Mutations in an antibody Fv designed against Leptospira GroES

The target was the co-chaperonin GroES of Leptospira borgpetersenii serovar Hardjo-bovis (residues unprefixed): MASIKPLGDRVLVEPRQEAEEKIGSIFVPDTAKEKPQEGKVVEIGSGKYEDGKLVPLEVKVGDTVLYGKYSGTEIKSEGKEYLIIRESDILAVVKK

Starting Fv (heavy chain H:, light chain L:, each numbered sequentially): VH: QVQLQQSGAELMKPGASVKISCKATGYTITNHLLAWVKQRPGHGLEWIGEIRLGEGEINYNEKFKGKATFTADTSSNTAYMQLSSLTSEDSAVYYCAREILASPALGYWGQGTTLTVSS VL: DIQMTQTTSSLSASLGDRVTISCRASQDVDNELNWYQQKPDGTVKLLIYYASKLYSGVPSRFSGSGSGTDYSLTISNLEQEDIATYFCQQIYSYPYTFGGGTKLEIK

Computed backbone of the complex, before any changes:
């Protein structure tokens, strides 16, 4: 089975089927366009070059993240729906 | 796999009501927007409205207010559209359709339900 | 309501051709414009969303372009399975209206 590896500052996210109520305990910026969505980080890109230096991503594979609804680009693989999202469109990492 | 399975064709008399079902598999209907679309020959596609069941939001095309009513049964993962006071103008194929992850664009469609209203 | 106009109701082309289907909105829809394919058996599929984004699983010979009020769907290297009716739809404001459709036939 081929895996999908996002490039640059992109993150591959698997959305959760059911949003958790914990959004109310997390600050949601006033600039959020839609109700935030929750998903699991499946893969991450290598990072983004800034002034010739690689800046690695802050999110890690296995993290649960919040992102804006309708963000990113949809990819289907083996009947499952995924999103490729730039790190800048990720609002937060959800702590246990 | 996301699939939407609609109920079968209906033959109805004017003045009656009909309820068309849309059973979802591969996702939970409270997680995504579901739209209803009408297609009559010669009139193309018409957006009837949409339901965001998890948010309790229903948006009807003003043209269909009082004609169409959206409901759902979460225990069976099934959405419904009821059409009331049927006339020959209601004869059409009706689709349910779900949004994609990246947009409210309709990426998953039911097979359509043909409604024929004749006297 | 925003009116969506597909001036060409029927279009004939040959296999391998490049075909462009136009859609005009009665006001600016800010690229909130989708393209759908309906096969003769009634099956409907999403092709393009947000004016130019290719939906997952759609062949790369399909592309969308345009902005403001004027949008286009282009099919390069036309294939037999592309026989269908093509609809645009705006999702900028309720009600989310569709164009009248363009039926594509192979001559």
């Amino acid at each position: 089975m081929a895996s999908i590896k996002p490039l640059g500052d992109r993150v591959l996210v698997e959305p959760r089927q059911e949003a958790e109520e914990k959004i109310g305990s997390i600050f949601v910026p006033d600039t959020a366009k839609e109700k935030p969505q929750e998903g699991k980080v499946v893969e991450i890109g290598s990072g983004k070059y800034e002034d010739g230096k690689l800046v690695p991503l802050e999110v890690k594979v296995g993290d649960t993240v919040l992102y804006g609804k309708y963000s990113g680009t949809e990819i289907k693989s083996e009947g499952k729906e995924y999103l490729i999202i730039r790190e800048s469109d990720i609002l937060a990492v959800v702590k246990k | 796999q996301v699939q939407l399975q609609q109920s079968g064709a209906e033959l109805m008399k004017p003045g009656a009501s009909v309820k068309i079902s849309c059973k979802a598999t591969g996702y939970t209907i409270t997680n995504h927007l579901l739209a209803w679309v009408k297609q009559r020959p010669g009139h193309g596609l018409e957006w009837i409205g949409e339901i965001r069941l998890g948010e309790g939001e229903i948006n009807y095309n003003e043209k269909f207010k009082g004609k169409a009513t959206f409901t759902a049964d979460t225990s069976s993962n099934t959405a419904y559209m009821q059409l009331s006071s049927l006339t020959s103008e209601d004869s059409a194929v009706y689709y349910c359709a779900r949004e994609i992850l990246a947009s409210p664009a309709l990426g998953y469609w039911g097979q359509g339900t043909t409604l024929t209203v004749s006297s | 309501d925003i009116q969506m106009t597909q001036t060409t109701s029927s279009l004939s082309a040959s296999l391998g051709d490049r075909v462009t289907i136009s859609c005009r909105a009665s006001q600016d829809v800010d690229n909130e414009l989708n393209w759908y394919q309906q096969k003769p058996d009634g099956t409907v599929k999403l092709l393009i969303y947000y004016a130019s984004k290719l939906y997952s699983g759609v062949p790369s010979r399909f592309s969308g372009s345009g902005s403001g009020t004027d949008y286009s769907l282009t099919i390069s290297n036309l294939e037999q399975e592309d026989i269908a009716t093509y609809f645009c739809q705006q999702i900028y404001s309720y009600p989310y209206t569709f164009g009248g459709g363009t039926k594509l036939e192979i001559k």

All structures and binding changes were computational predictions, not measurements.

Provided serine stood in place of H:Pro104 and tryptophan in place of H:Tyr108, both in CDR-H3, the predicted hold on the target loosened greatly. The proline had packed against Tyr70 and the tyrosine had hydrogen-bonded to Glu81. No reliable pose emerged, and neither mutation could be blamed alone.

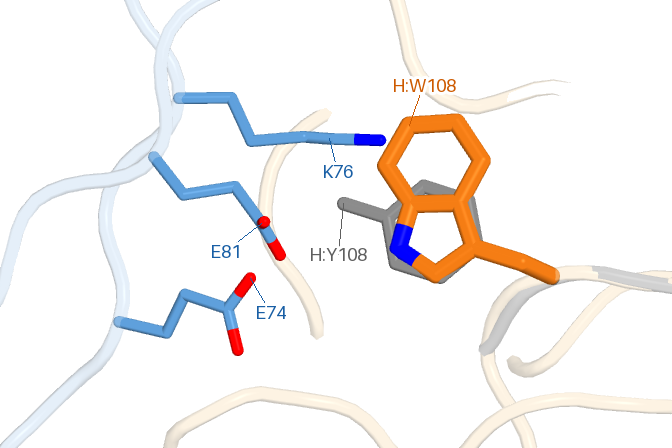
Tryptophan in place of H:Tyr108, overlaid on the earlier pose near Glu74, Lys76 and Glu81, with the old side chain gray, the new orange and target residues blue. Throughout, dashed lines are the polar contacts of just the one model drawn; the discussion ignores those that don't recur across predictions.

Serine in place of H:Thr28 (CDR-H1) with lysine in place of H:Arg52 (CDR-H2) had the advantage over the starting design in predicted binding. The threonine had only grazed Gln17, whereas the serine made a backbone hydrogen bond to it and lay against Glu18 and Ala19. The lysine gave up the arginine's hydrogen bond to Tyr70 but escaped the like charge of Lys69. Either change may have helped, and this variant became the template, the best design so far.

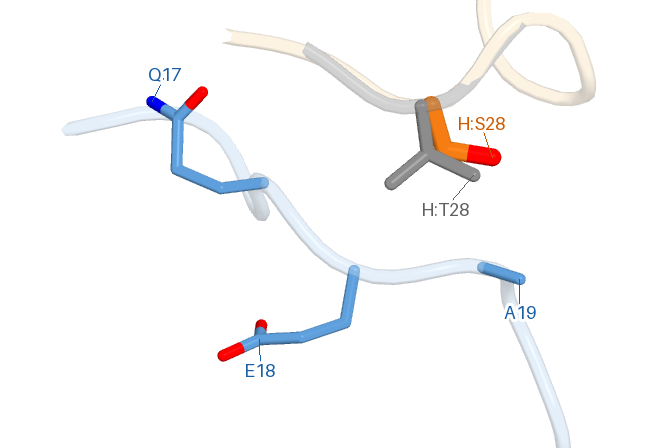
Serine in place of H:Thr28 near Gln17, Glu18 and Ala19, with the old binder overlaid on the new pose.

The variant with alanine in place of H:Leu53 (CDR-H2) and valine in place of H:Ala102 (CDR-H3) was predicted to bind better. H:53 made no stable contact in either form. H:Ala102 had offered only a backbone hydrogen bond to Glu74, while valine's branched side chain packed against Tyr70, Thr73 and Glu74, a plausible but unisolated source of the gain. Both mutations entered the template.

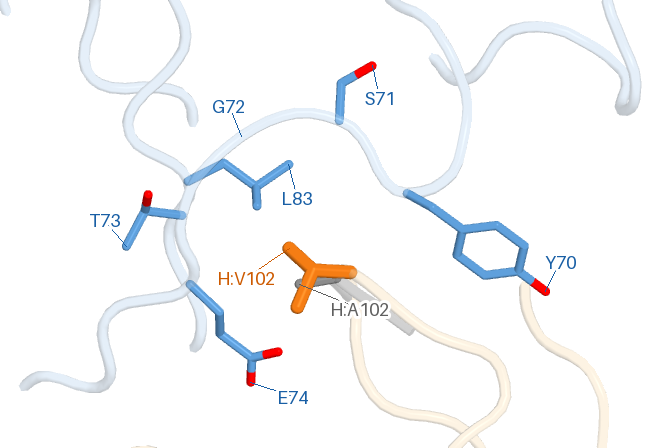
Valine in place of H:Ala102 near Tyr70, Thr73 and Glu74.

With glutamine in place of H:Asn31 (CDR-H1) and phenylalanine in place of H:Arg98 (CDR-H3), the modelled hold weakened sharply, leaving no dependable pose. The asparagine had hydrogen-bonded to the backbone of Arg16, Glu18 and Glu20, which a longer amide might not match. The arginine had formed a salt bridge with Glu81, impossible for phenylalanine.

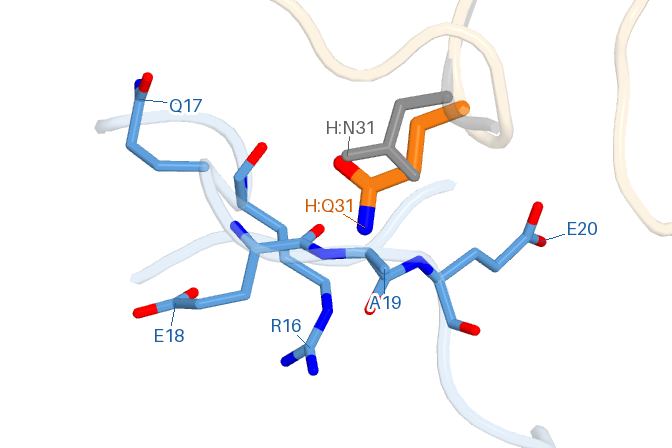
Glutamine in place of H:Asn31, overlaid on the earlier pose near Arg16, Glu18 and Glu20.

Lysine in place of H:Arg98, set against the template, left the predicted advantage with the template. The salt bridge to Glu81 dwindled to a marginal contact. Positive charge alone was apparently insufficient without arginine's reach and broad guanidinium group.

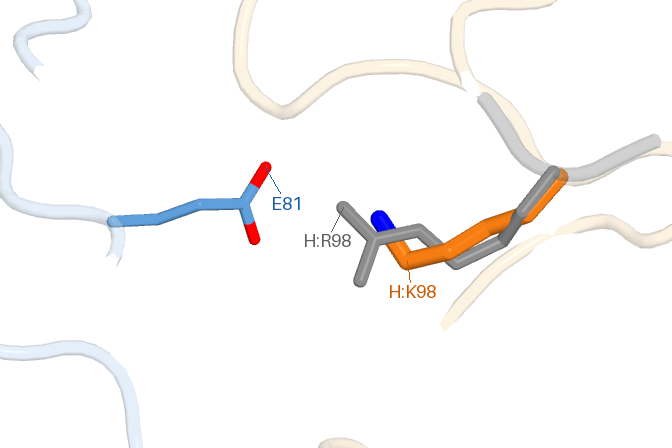
Lysine in place of H:Arg98 near Glu81.

The variant carrying isoleucine in place of H:Glu99 (CDR-H3) and tryptophan in place of H:Val102 probably bound far worse, and could not be placed with confidence. Isoleucine could supply neither the glutamate's salt bridge to Lys69 nor its hydrogen bond to Tyr70, and tryptophan may have crowded the valine's site.

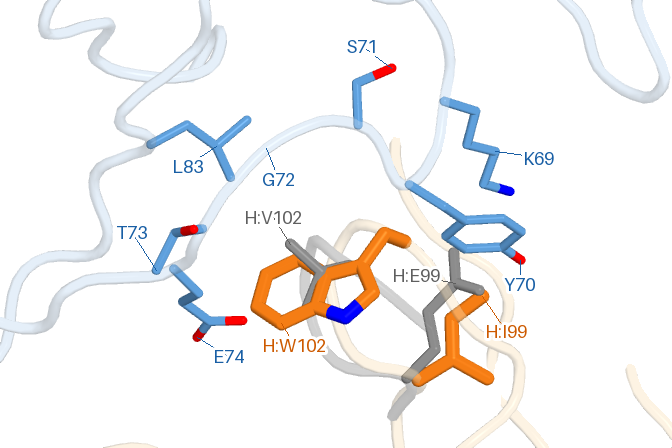
Isoleucine in place of H:Glu99 and tryptophan in place of H:Val102, overlaid on the earlier pose near Lys69, Tyr70 and Glu74.

Given phenylalanine in place of H:Leu101 (CDR-H3), the predicted grip slackened greatly. Like leucine, it packed against Pro15, Glu74, Glu81 and Leu83 and kept a backbone hydrogen bond to Glu74. H:Thr30 and H:Asn31 each lost a hydrogen bond to the target backbone, but the contacts hardly explained so large a drop.

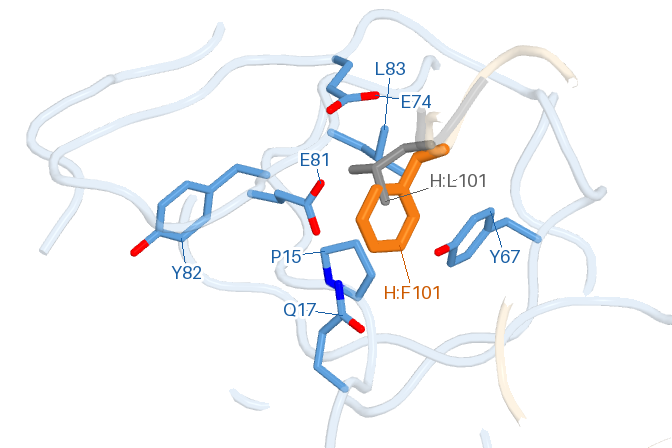
Phenylalanine in place of H:Leu101 near Pro15, Glu74, Glu81 and Leu83.

Valine in place of H:Leu101 also gave the template a large advantage in computed binding. No trustworthy pose was found. The shorter side chain perhaps failed to reach Pro15 and Leu83, suggesting that shape mattered as well as hydrophobicity.

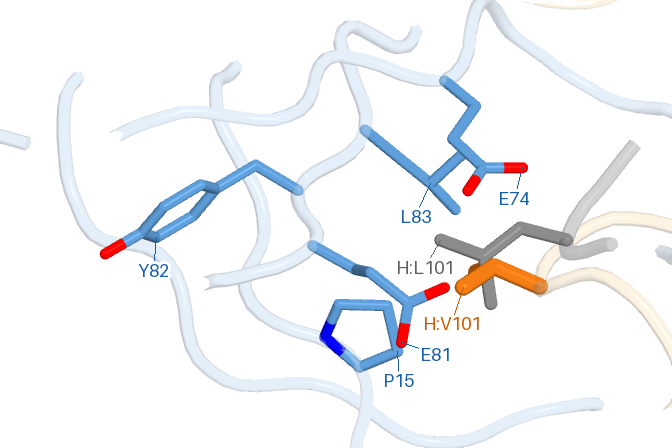
Valine in place of H:Leu101 near Pro15, Glu74 and Leu83.

The variant with methionine in place of H:Pro104 was expected to bind about as well as the template. Both residues rested against Tyr70, so another nonpolar side chain could apparently serve here. The proline was retained.

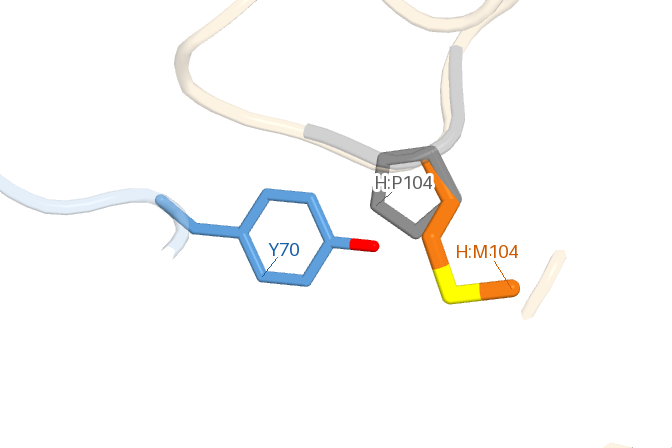
Methionine in place of H:Pro104 near Tyr70.

When leucine stood in place of H:Ile100 (CDR-H3) and histidine in place of H:Val102, the modelled hold loosened severely and the pose became uncertain. The isoleucine had only brushed Tyr70 and Glu74 but may have shaped the loop, while a polar ring may have fitted poorly where valine had packed.

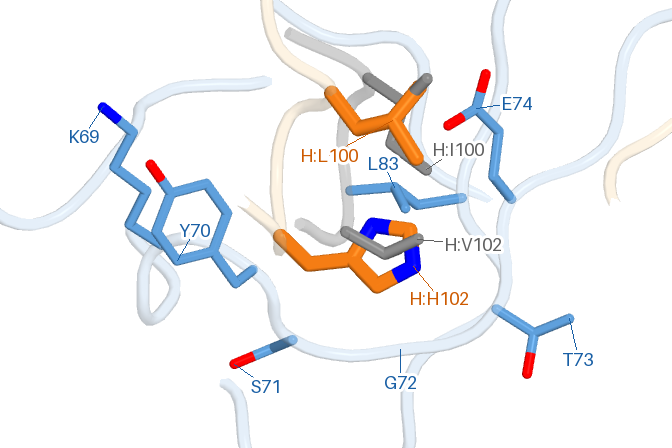
Leucine in place of H:Ile100 and histidine in place of H:Val102, overlaid on the earlier pose near Tyr70, Thr73 and Glu74.

Arginine in place of H:Glu99 fell far behind the template in predicted binding. The bonds to Lys69 and Tyr70 disappeared, and the binder shifted, leaving the arginine against Gln17. Losing the acidic partner of Lys69, and offering a like charge instead, probably disfavored the original pose.

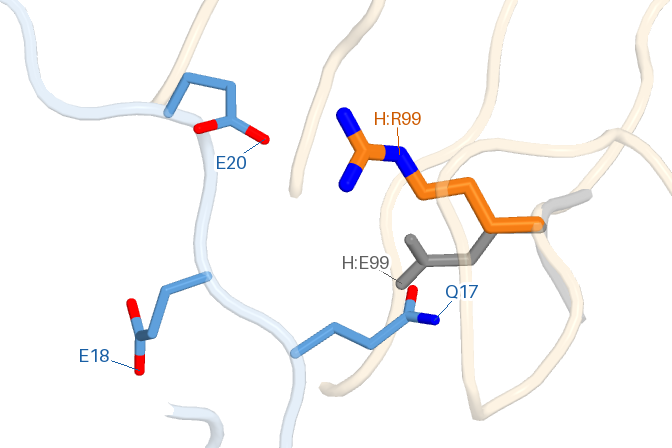
Arginine in place of H:Glu99 near Gln17, Glu18 and Glu20, with the old binder overlaid on the new pose.

The variant with threonine in place of H:Ser103 (CDR-H3) and tryptophan in place of L:Tyr55 (CDR-L2) probably bound much worse, with no credible pose. The serine had scarcely met Tyr70, whereas the tyrosine had packed against Lys76 and hydrogen-bonded to it. Loss of the tyrosine's hydroxyl was one possible cause.

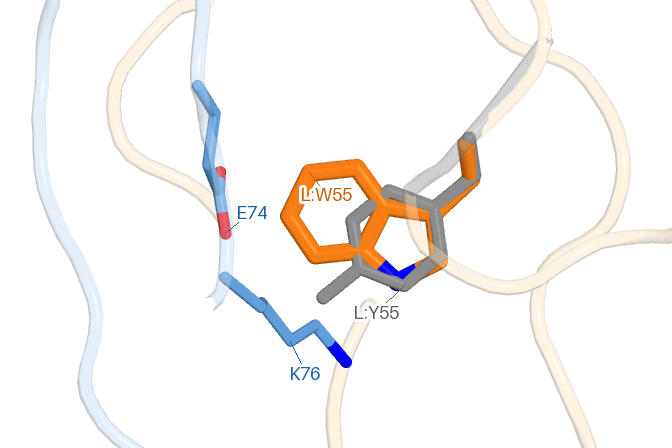
Tryptophan in place of L:Tyr55, overlaid on the earlier pose near Glu74 and Lys76.

Provided tryptophan stood in place of H:Leu101 and glutamine in place of H:Tyr108, the predicted hold loosened. Tryptophan kept leucine's contacts and added a hydrogen bond to Glu81, so this site could admit a large ring. Glutamine, however, lost most of the tyrosine's contact with Lys76 and Glu81, and the H:Glu99 salt bridge to Lys69 broke. These losses may have outweighed the new bond.

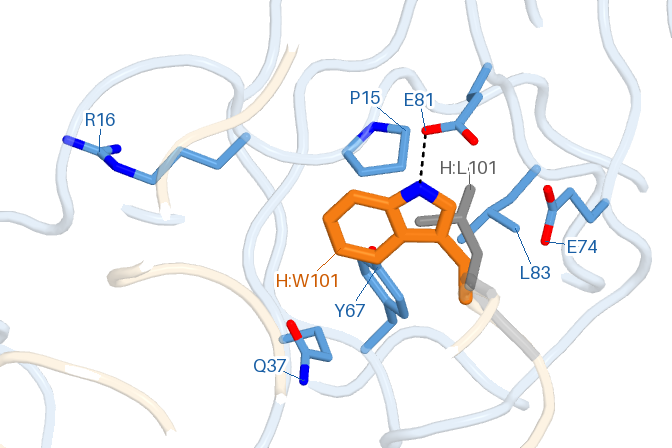
Tryptophan in place of H:Leu101 near Pro15, Glu74, Glu81 and Leu83.

Threonine in place of H:Ser28 with serine in place of H:Val102 ceded the computed advantage to the template. The threonine added contacts with Gln17 and Glu18. At H:102, hydrogen bonds to the backbone of Gly72 and Glu74 replaced the valine's packing, possibly a poor trade because polar groups must shed water to bind.

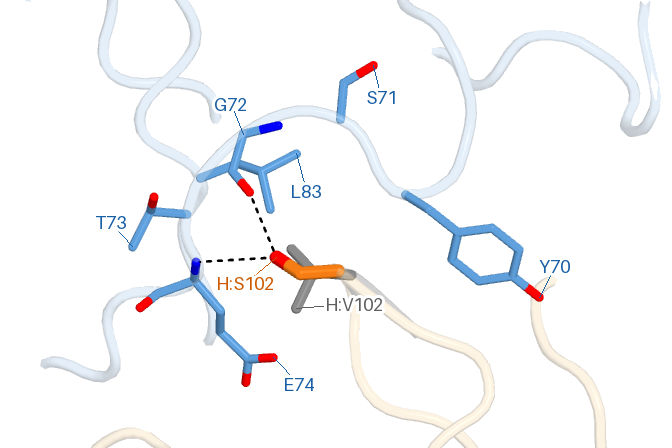
Serine in place of H:Val102 near Tyr70, Gly72, Thr73 and Glu74.

The variant with phenylalanine in place of H:Leu33 (CDR-H1) and lysine in place of H:Leu101 was predicted to bind far worse and lacked a convincing pose. H:Leu33 had lightly touched Lys69 and Tyr70, where a ring may have been too bulky. Despite nearby glutamates, lysine may have been ill-suited to nonpolar Pro15 and Leu83.

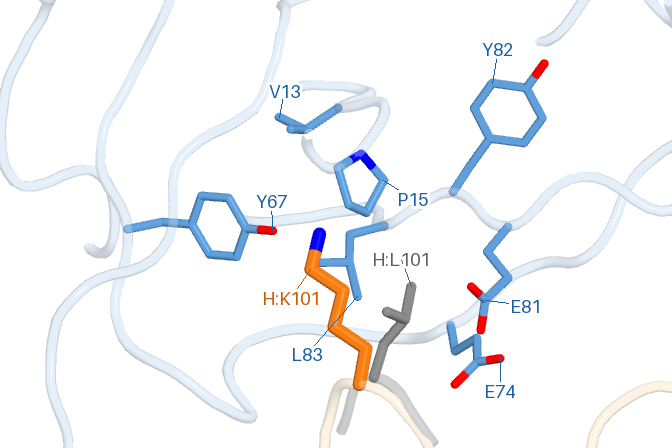
Lysine in place of H:Leu101, overlaid on the earlier pose near Pro15, Glu74, Glu81 and Leu83.

With aspartate in place of H:Asn31 and phenylalanine in place of H:Val102, the modelled hold weakened greatly. The aspartate exchanged hydrogen bonds to three target backbone positions for a salt bridge with Arg16 and a backbone bond to Gln37. The phenylalanine packed only against Glu74, losing Tyr70 and Thr73. The new charge pair apparently did not compensate.

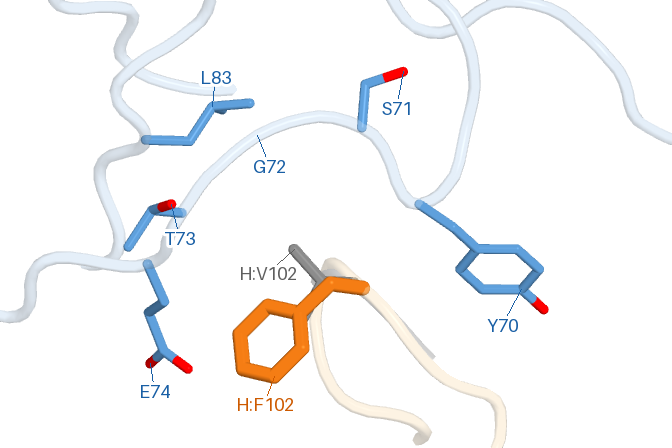
Phenylalanine in place of H:Val102 near Tyr70, Thr73 and Glu74.

Arginine in place of L:Tyr96 (CDR-L3) had the advantage over the template in predicted binding and was adopted. Neither residue steadily contacted the target, so the effect was presumably indirect. H:Lys52 moved away from Lys69 and paired with Glu34, and H:Ser28 regained the bond to Gln17 lost when H:Ala53 and H:Val102 came in. Contacts from H:Thr30 to Glu20 and H:Glu55 to Lys35 lapsed. Similar shifts had occurred in weaker variants, so they did not fully explain the gain.

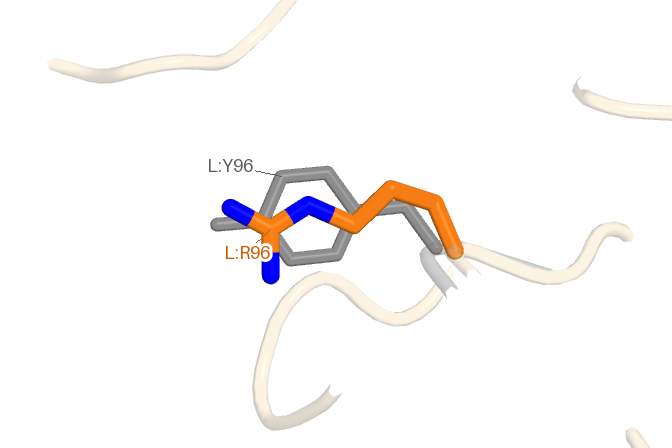
Arginine in place of L:Tyr96, with no target residue close enough to be drawn.

The best design carried H:Ser28, H:Lys52, H:Ala53, H:Val102 and L:Arg96, had a confidently modelled interface, and was predicted to bind far better than the starting Fv: VH: QVQLQQSGAELMKPGASVKISCKATGYSITNHLLAWVKQRPGHGLEWIGEIKAGEGEINYNEKFKGKATFTADTSSNTAYMQLSSLTSEDSAVYYCAREILVSPALGYWGQGTTLTVSS VL: DIQMTQTTSSLSASLGDRVTISCRASQDVDNELNWYQQKPDGTVKLLIYYASKLYSGVPSRFSGSGSGTDYSLTISNLEQEDIATYFCQQIYSYPRTFGGGTKLEIK

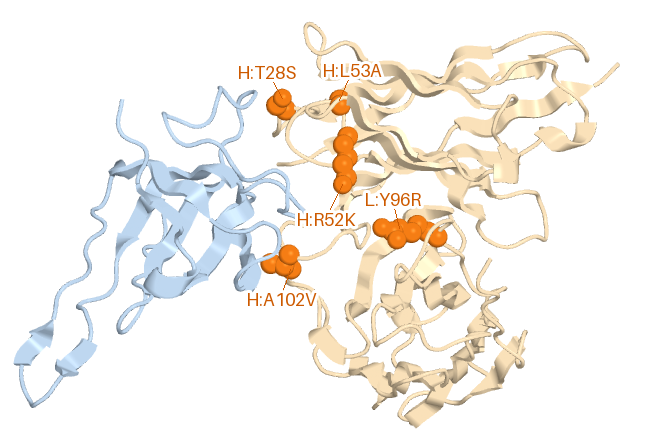
The final complex, with the target pale blue, the binder pale orange and side chains differing from the start as orange spheres.

Overall, the predictions favored an interface centered on CDR-H3, with arginine at H:98 facing Glu81, glutamate at H:99 facing Lys69 and Tyr70, and leucine at H:101 against Pro15 and Leu83. They favored a compact hydrophobic residue at H:102 beside Thr73 and Glu74, and accepted proline or methionine at H:104 against Tyr70. Around this core, the preferred design kept tyrosines at H:108 and L:55 near Lys76, serine and asparagine at H:28 and H:31 along the Arg16 to Ala19 loop, and lysine at H:52 near Glu34, although these were changed only in pairs. Arginine was favored at L:96, outside the direct contacts. The changes to avoid were charge reversal at H:99, even conservative replacement of H:Arg98 or H:Leu101, and, less certainly, bulky or polar side chains at H:102.